# Mutating a nanobody against a bacterial DUF4162 protein

The starting design is a 117-residue nanobody that rests all three of its binding loops, the CDRs, on a bacterial DUF4162 domain-containing protein. Every structure and binding outcome here is computed, and none has been measured.

Target sequence: MEEASQLCDRVAIIDKGKILMEGEPKKLVADNIGTEVVEIRLEDENQDAILEQLNEFNFTYERAGDTLYLFSNNGKELLHSIVDVKHTQLLHRPATMEDLFLKLTGRGLRE

Starting nanobody: QVQLVESGGGLVQAGDSLRLSCAASGRTIKFFAMGWFRQAPGKERERVASIFGINSIPDYADSVKGRFTISRDNAKRTLYLQMNTLKPEDTAVYYCAASPSREYDYWGQGTQVTVSS

Predicted starting complex, target first:
Amino acid sequence: MEEASQLCDRVAIIDKGKILMEGEPKKLVADNIGTEVVEIRLEDENQDAILEQLNEFNFTYERAGDTLYLFSNNGKELLHSIVDVKHTQLLHRPATMEDLFLKLTGRGLRE
Amino acid sequence: QVQLVESGGGLVQAGDSLRLSCAASGRTIKFFAMGWFRQAPGKERERVASIFGINSIPDYADSVKGRFTISRDNAKRTLYLQMNTLKPEDTAVYYCAASPSREYDYWGQGTQVTVSS
């Protein structure tokens, strides 16, 4: 998301000098990670247990520090499965271009 | 819970083309990163090509750029590798791989590609 075109609703995702994707932001997000994110903040040793508990659901994910990001079109089913797991933060929200960048690169946009 | 099966390998002559396919079954791979890897006898497995999503630009190893093309068809749950202008050094077992994250967790059994002079 280092540059966006003025004339249309198209953006390019660029990382380390390479163009990874380009297209309409909402479509890129929906097509590549889905529409929803569930964030859960755990100690590192617990993240693998969450992934195993969710192994029958349709999702992709990325780790960033003590936070596990779960990408899906149906975040409620993920939430219902993990709500009783010990956590310091649990958030269900719409997916954004920042989430797509995180998934593609393993790094957050914010510095 | 995801199974990957490669096909399309075989014995060909240098300069020939070959198309590999990788069929996925089990849970959906719609948003998974996917790639092709290869391993020649006595060597370590190396990445050949990868693709992260529907509109992503593929990434290729330098040794295959301009000759190989990766593509995916999510409706058919299939990943492809078109290999043109094959060389004897392309001889290897080729593996399909997929990931719900950035590290590939699911691997196929491999398909042998042999390129003779």

Residues are numbered sequentially along each chain, not by an antibody scheme. In CDR1, Arg27 hydrogen-bonds to the target backbone at Asn55 and Phe57, Phe31 lies across target residues Asp31 to Gly34, and Phe32 touches the target's Thr60. In CDR2, Phe52 rests on the target's Leu104, Ile57 pairs backbones with its Leu20, and Asp59 forms a salt bridge with its Lys18. In CDR3, Pro100 and Ser101 hold the target's strand at Tyr61 and Glu62, while Arg102 lies against its Thr105 and Gly106.

Each step mutates the current lead, meaning the best design so far, and is judged against it.

## Step 1: I54P + N55D

The I54P + N55D variant is predicted to gain affinity. In CDR2, Ile54 packs on the target's Asp31 and bonds through its backbone to Asn32, whereas proline only grazes both. Asp55 trades Asn55's contact with the target's Leu28 for packing and hydrogen bonds with Asn32, despite the like charge of nearby Asp31. Those bonds may help, as may a stiffer loop, but the effects cannot be separated. Both mutations are kept.

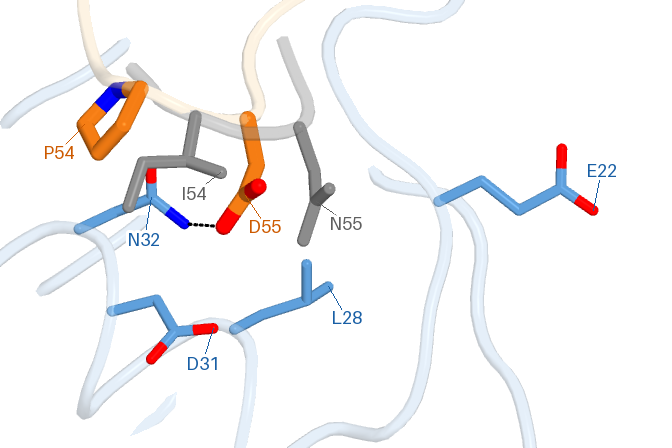
I54P + N55D near the target's Leu28, Asp31 and Asn32, with old side chains gray, new ones orange and target residues blue. The close-ups each come from a single predicted structure, whose polar contacts are dashed; only those that persist from model to model count as bonds in the text.

## Step 2: K30S

Set against the current lead, K30S shows superior predicted binding. Neither lysine nor serine makes steady target contact from this CDR1 position, so the benefit is probably indirect. The binder's Phe52 now reaches the target's Leu100, Pro54 settles onto Asp31, and Arg102 forms a salt bridge with Glu62, although Pro100 leaves Thr60. Ser30 joins the lead.

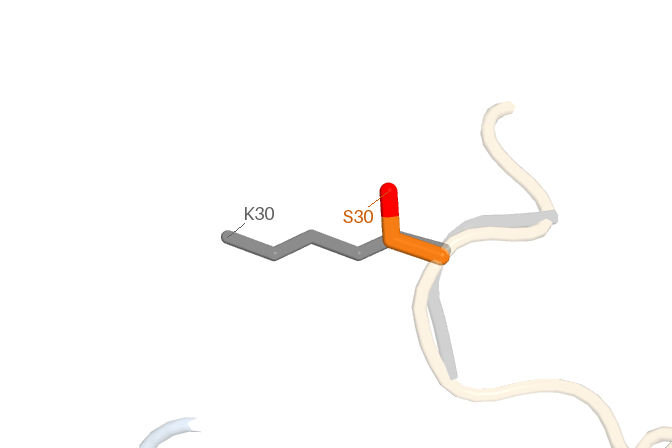
K30S, with no target residue close enough to be drawn.

## Step 3: D55N + S101G

For D55N + S101G, the predicted outcome is a large loss of affinity. Asn55 hydrogen-bonds to the target's Asp31, removing the charge repulsion but giving up Leu28 and Asn32. In CDR3, glycine loses Ser101's hydrogen bonds to the target's Glu62 and Tyr61 backbone. With no side chain, it may also loosen the loop. Either mutation could be responsible, and neither is kept.

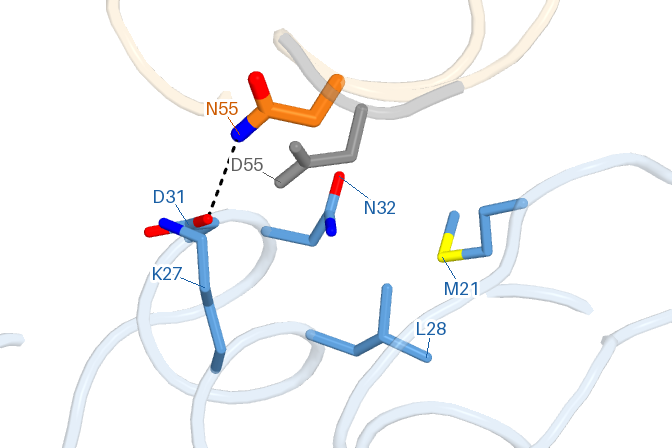
D55N near the target's Lys27, Leu28, Asp31 and Asn32.

## Step 4: T28S + I29V

Carrying T28S + I29V, the modelled complex appears more stable than the current lead. Each mutation trims a methyl group from CDR1. Thr28 packs on the target's Asn58, while Ser28 bonds to it through the backbone. Position 29 has no steady contact either way. The binder's Arg27 gains a bond to the target's Phe57 backbone, and Asp59 loses its salt bridge with Lys18. The slimmer loop may seat better, and both mutations carry forward.

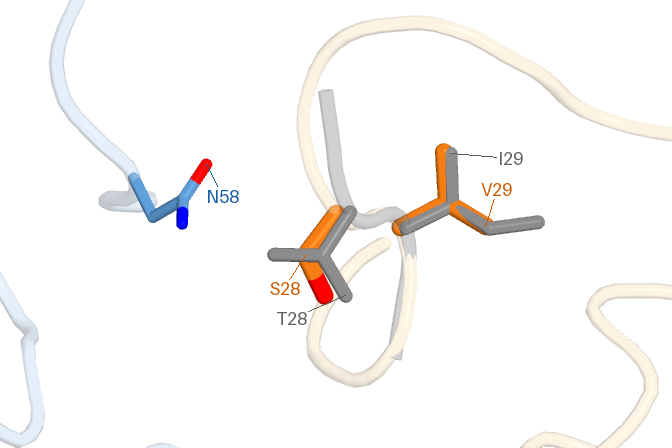
T28S + I29V beside the target's Asn58.

## Step 5: S28N + D59E

The S28N + D59E variant loses predicted affinity. Asn28 retains the backbone bond to the target's Asn58, and binder position 59 has no steady contact as either acid. The mutated sites therefore explain little. Elsewhere, the binder's Pro54 lifts off the target's Asp31 and Asn32, and Arg102 loses its salt bridge with Glu62. The lead is unchanged.

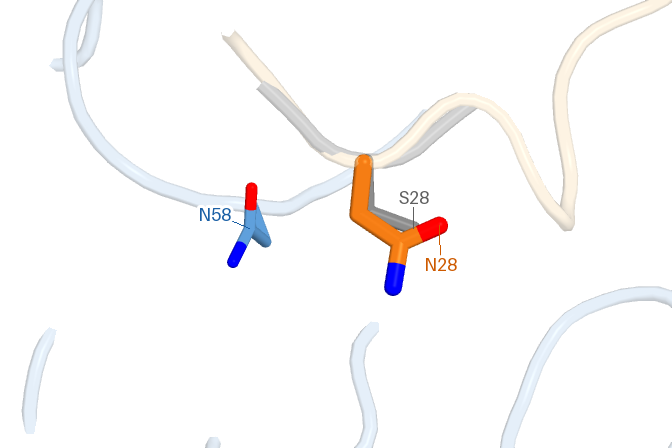
S28N beside the target's Asn58.

## Step 6: F31I + S56R

F31I + S56R is computed to bind far less well than the current lead. Phe31 spreads its ring over the target's Asp31 to Gly34 and Asn73. Isoleucine keeps only Asn32 from that patch, shifting toward Phe59 and Thr60. In CDR2, Arg56 adds the target's Leu20 to serine's contact with Met21, but finds no salt bridge. Losing the broad, flat ring is a plausible cause, though arginine may contribute. Both are dropped.

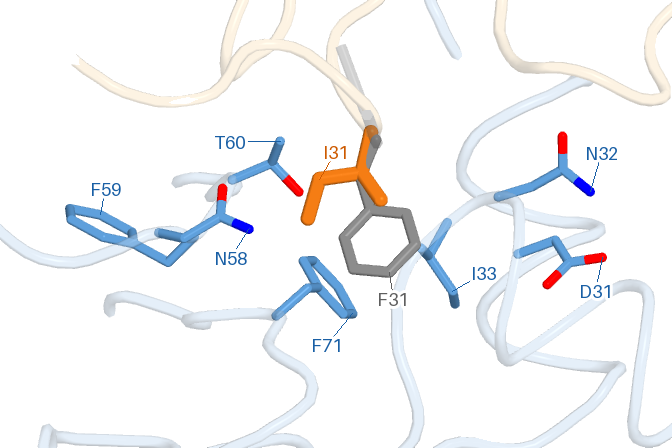
F31I among the target's Asp31, Asn32, Ile33, Phe59 and Thr60.

## Step 7: F31H + S101F

The prediction for F31H + S101F is a steep fall in affinity. The smaller, more polar His31 hydrogen-bonds to the target's Ile33 and Lys103 but loses Phe31's packing. Phe101 touches a wider area, including the target's Phe71, Leu102 and Lys103, yet cannot reproduce serine's hydrogen bonds. The binder's Arg27 also releases the target backbone at Phe57 and Phe59. The new contacts apparently do not make up for the old, and the lead stands.

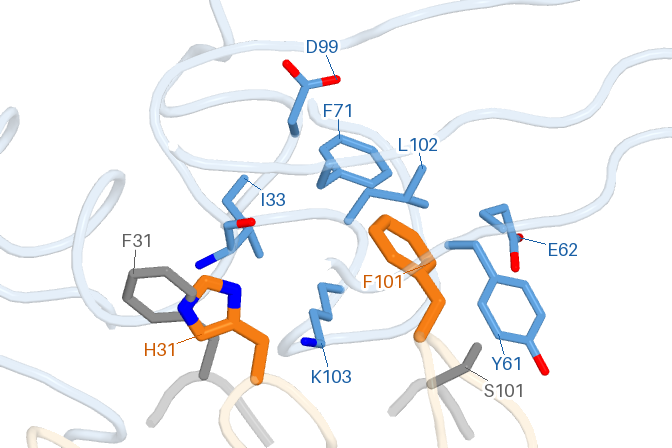
F31H + S101F with the target's Ile33, Tyr61, Glu62, Phe71 and Lys103.

## Step 8: F32D

With F32D, the predicted complex looks much less stable. Phe32 simply packs on the target's Thr60. Aspartate adds a hydrogen bond there and a salt bridge with Lys103, but sits near the negative Glu62. The binder's Arg27 and Ser28 lose their bonds to target residues 57 to 59. The ring may support CDR1's shape in a way a small charged group cannot, so Phe32 stays.

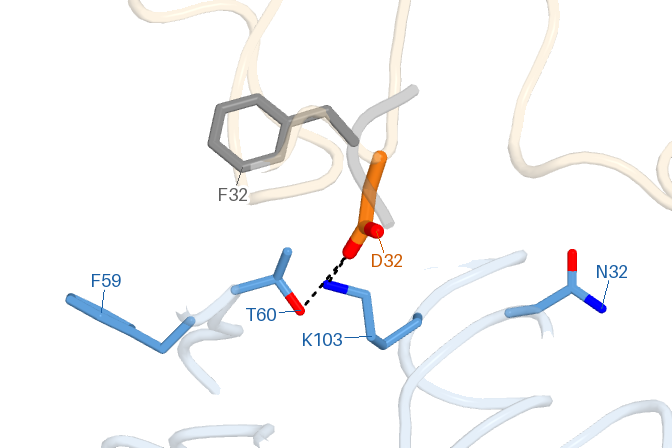
F32D near the target's Thr60 and Lys103.

## Step 9: G53E

The G53E variant is expected to lose affinity. Gly53 in CDR2 only brushes the target's Asn32. Glutamate reaches Met21, Asn32 and Leu104 and forms a salt bridge with Lys103. However, the binder's neighboring Phe52 comes away from the target's Met21 and Leu100. The added side chain seems to displace useful hydrophobic packing, and it is not kept.

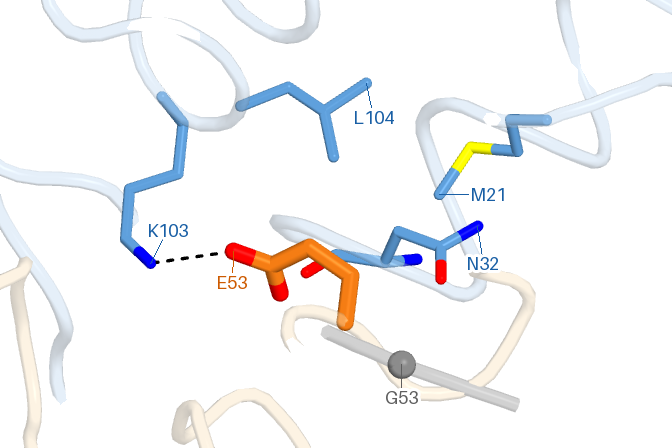
G53E among the target's Met21, Asn32, Lys103 and Leu104.

## Step 10: F32P + S56R

Against the current lead, F32P + S56R has far inferior predicted binding. The variant cannot be placed reliably on the target, so its contacts are unknown. Proline removes the ring that meets the target's Thr60 and constrains CDR1, while arginine adds bulk beside the target's Met21. Arg56 has now been in two poor variants, though never alone. Neither mutation carries forward.

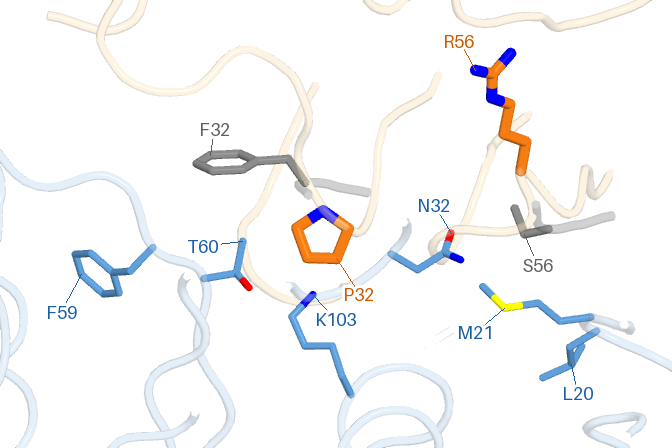
F32P + S56R laid onto the earlier design's pose, near the target's Leu20, Met21 and Thr60.

## Step 11: R102Y

For R102Y, the computed result is a large drop in affinity. Arg102 in CDR3 forms a salt bridge with the target's Glu62 and hydrogen-bonds to the backbone of Lys103 and Leu104, at the end of a helix. Tyrosine packs on Thr105 and Gly106 and bonds to Glu62 through its backbone, but loses arginine's links. A positive group with several hydrogen-bond donors probably suits this oxygen-rich spot better. Arg102 remains.

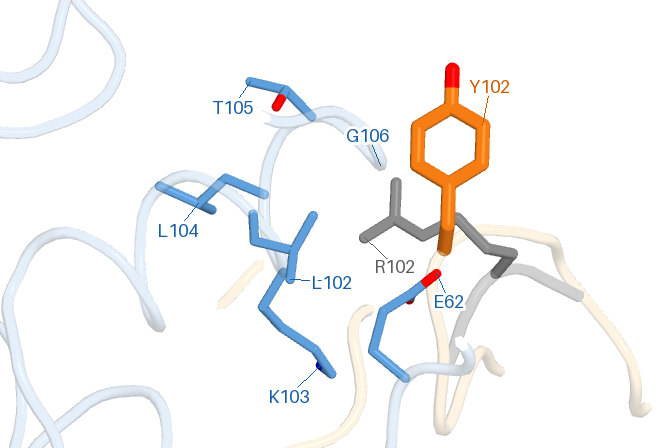
R102Y beside the target's Glu62 and Leu102 to Gly106.

## Step 12: S28T + R102N

Carrying S28T + R102N, the modelled complex appears far less stable. The restored Thr28 keeps the backbone bond to the target's Asn58 and packs against it. Asn102, short and neutral, scarcely reaches the target's Glu62 and loses the helix end altogether. Given step 11, losing arginine is the likelier cause. The lead does not change.

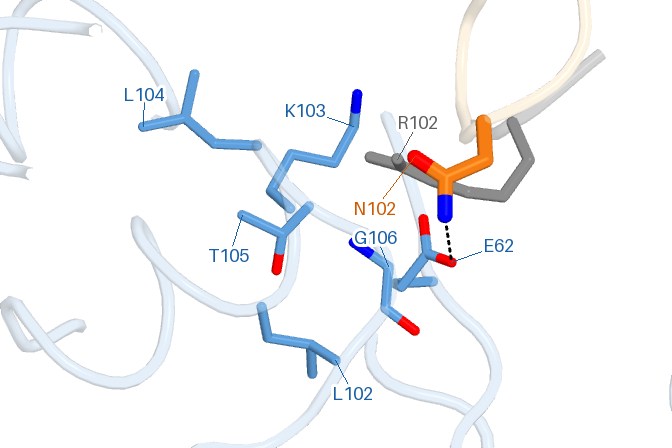
R102N beside the target's Glu62, Lys103 and Leu104.

## Step 13: R27K + P100T

The R27K + P100T variant loses much of its predicted affinity. Lysine preserves the charge but moves from the target's Phe57 and Phe59 to Asn55 and Glu56, perhaps because it lacks arginine's forked tip. Thr100 keeps proline's backbone pairing with the target's Tyr61 and adds a bond to Lys103. Yet the binder's Ser101 loses its bond to Glu62, and Arg102 its bond to Lys103. Both loops are disturbed, and both mutations are discarded.

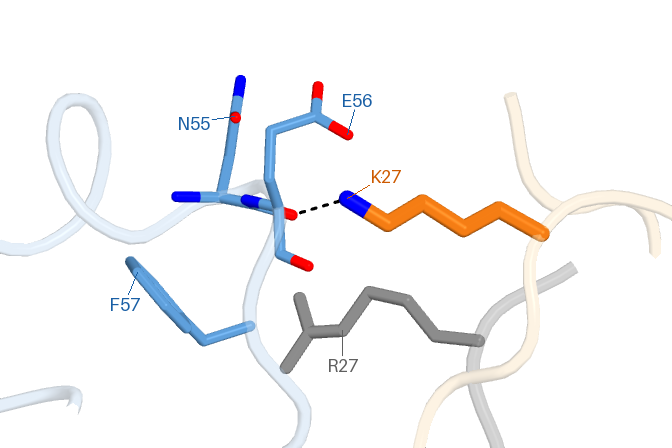
R27K near the target's Asn55, Glu56 and Phe57, with the old binder laid onto the new pose.

## Step 14: S101P

S101P is predicted to bind much more weakly than the current lead. No trustworthy pose emerges, so any explanation is tentative. Proline has neither a hydroxyl nor a backbone NH, leaving it ill-equipped to replace serine's bonds to the target's Tyr61 and Glu62. Glycine and phenylalanine lack that hydroxyl too. Ser101 stays.

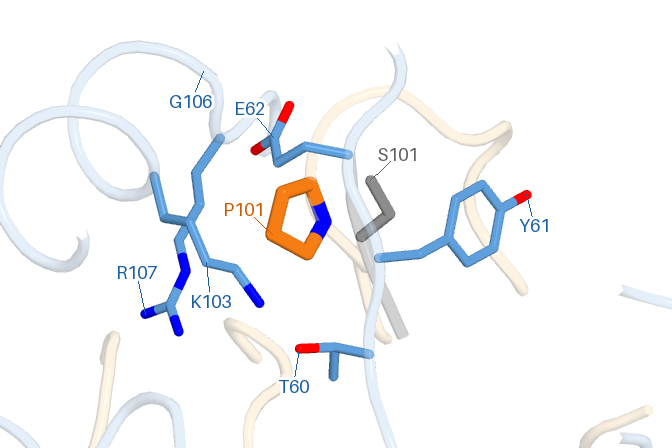
S101P near the target's Thr60, Tyr61 and Glu62.

## Step 15: S30K + D55N

The expected outcome of S30K + D55N is a loss of affinity. Both mutations restore starting residues. Lys30 again has no steady contact, and the binder's Arg102 loses the salt bridge it gained in step 2. In the current lead, Asp55 forms a salt bridge with the target's Lys27 and contacts Leu28 and Asn32. Asparagine exchanges these for a hydrogen bond to Asp31. Each reversal may cost something, and neither is kept.

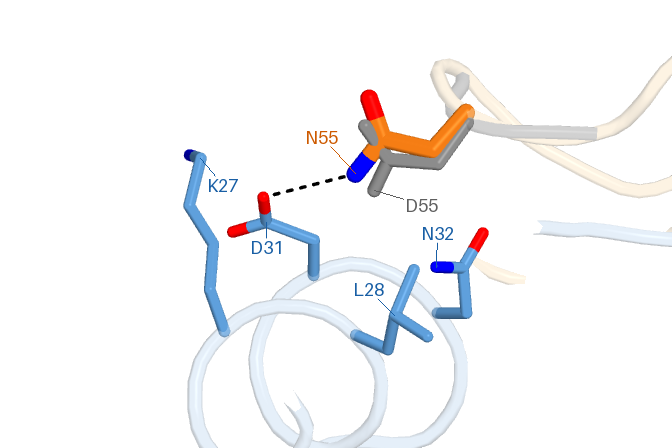
D55N with the target's Lys27, Leu28, Asp31 and Asn32.

## Step 16: G53R

With G53R, the computed complex is far less stable. Arginine packs on the target's Asn32, which glycine hardly touches, but the binder's Phe52 loses Leu100 and Pro54 loses Asp31 and Asn32. Both charges have now fared poorly here, suggesting a problem of space or backbone shape. Arginine also lacks glutamate's offsetting salt bridge. Gly53 is retained.

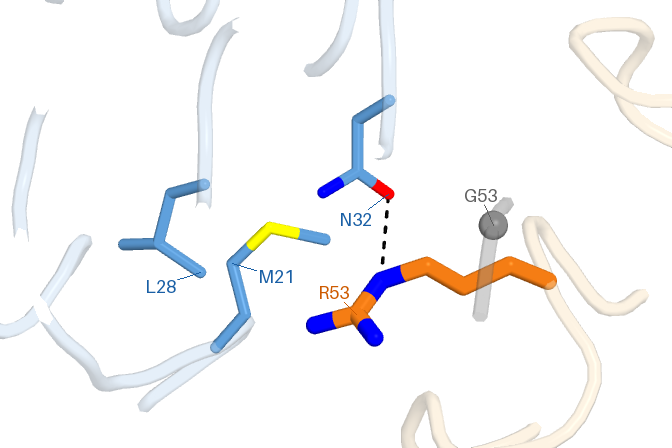
G53R near the target's Met21, Leu28 and Asn32.

## Step 17: D105Y

The D105Y variant keeps about the same predicted affinity. Asp105 in CDR3 only skims the target's Tyr61, and tyrosine makes no steady contact. The binder's Glu103 gains a salt bridge with the target's Arg63, while Ser101 loses its bond to Glu62. Such shifts may roughly cancel around this peripheral position. With no clear gain, Asp105 stays.

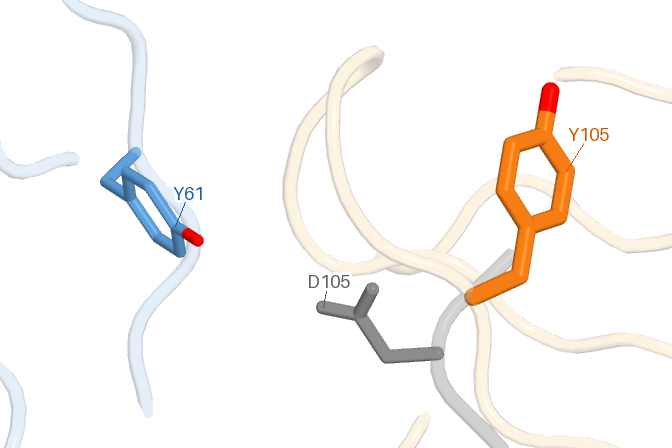
D105Y near the target's Tyr61.

## Step 18: S28N + D55N

Set against the current lead, S28N + D55N shows far inferior predicted binding. Asn28 touches the target's Asn58 without the backbone bond. Asn55 merely packs on the target's Asp31, giving up Lys27, Leu28 and Asn32, and the binder's Phe52 and Pro54 also lose packing. Every return to Asn55 has accompanied a decline, though always alongside another mutation. Both are dropped.

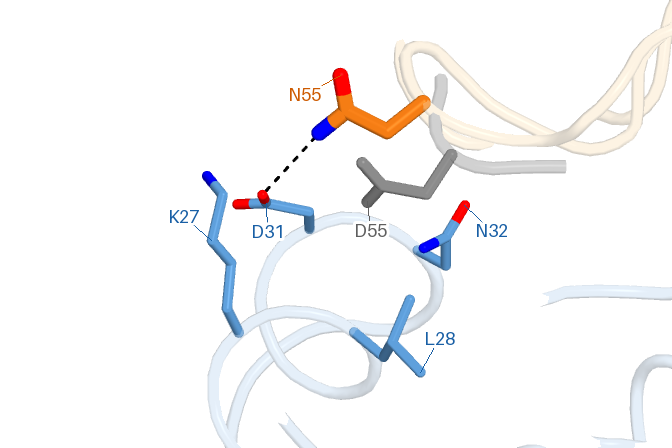
D55N beside the target's Lys27, Leu28, Asp31 and Asn32.

## The resulting design

The best design comes from step 4 and carries T28S + I29V + K30S + I54P + N55D. It is predicted to bind far better than the start, with moderate confidence in the modelled interface.

Final nanobody: QVQLVESGGGLVQAGDSLRLSCAASGRSVSFFAMGWFRQAPGKERERVASIFGPDSIPDYADSVKGRFTISRDNAKRTLYLQMNTLKPEDTAVYYCAASPSREYDYWGQGTQVTVSS

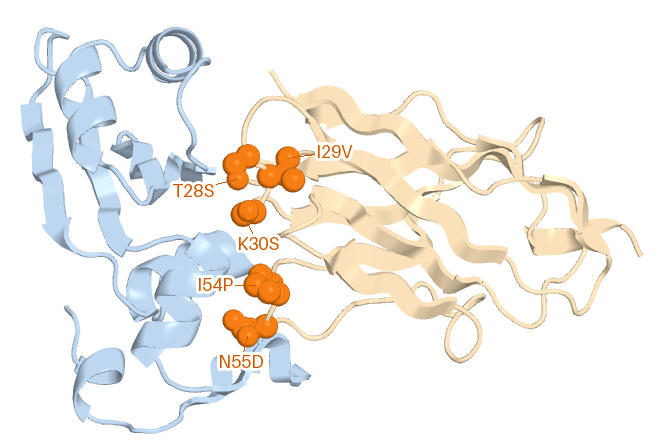
The whole final complex, with the target pale blue, the binder pale orange and side chains that differ from the start as orange spheres.

## What this target wants

In CDR3, the predictions favor Pro100 paired with the target's Tyr61, a small hydroxyl side chain at 101 for Tyr61 and Glu62, and arginine at 102 to link Glu62 with the helix end at Lys103 and Leu104. Single mutations support both Ser101 and Arg102.

In CDR1, they favor Arg27 against the target backbone at Phe57 and Phe59, small residues at 28 to 30, and phenylalanines at 31 and 32 to cover the target's Asp31 to Gly34 and Thr60. Only Ser30 and Phe32 are supported by single mutations.

In CDR2, they favor glycine at 53, leaving Phe52 room to pack on the target's Met21, Leu100 and Leu104. Pro54 and Asp55 succeed as a pair along the target's helix at Lys27 to Asn32, while Ser56 and Ile57 lie along its strand at Ile19 to Met21.

The predictions argue against bulk at binder position 53, aspartate at 32, proline at 101 and a neutral replacement for Arg102, and more tentatively against Asn55 and Arg56. They also discourage chasing salt bridges for their own sake: Asp32 and Glu53 each reach the target's Lys103, yet both lower predicted affinity as neighboring contacts give way.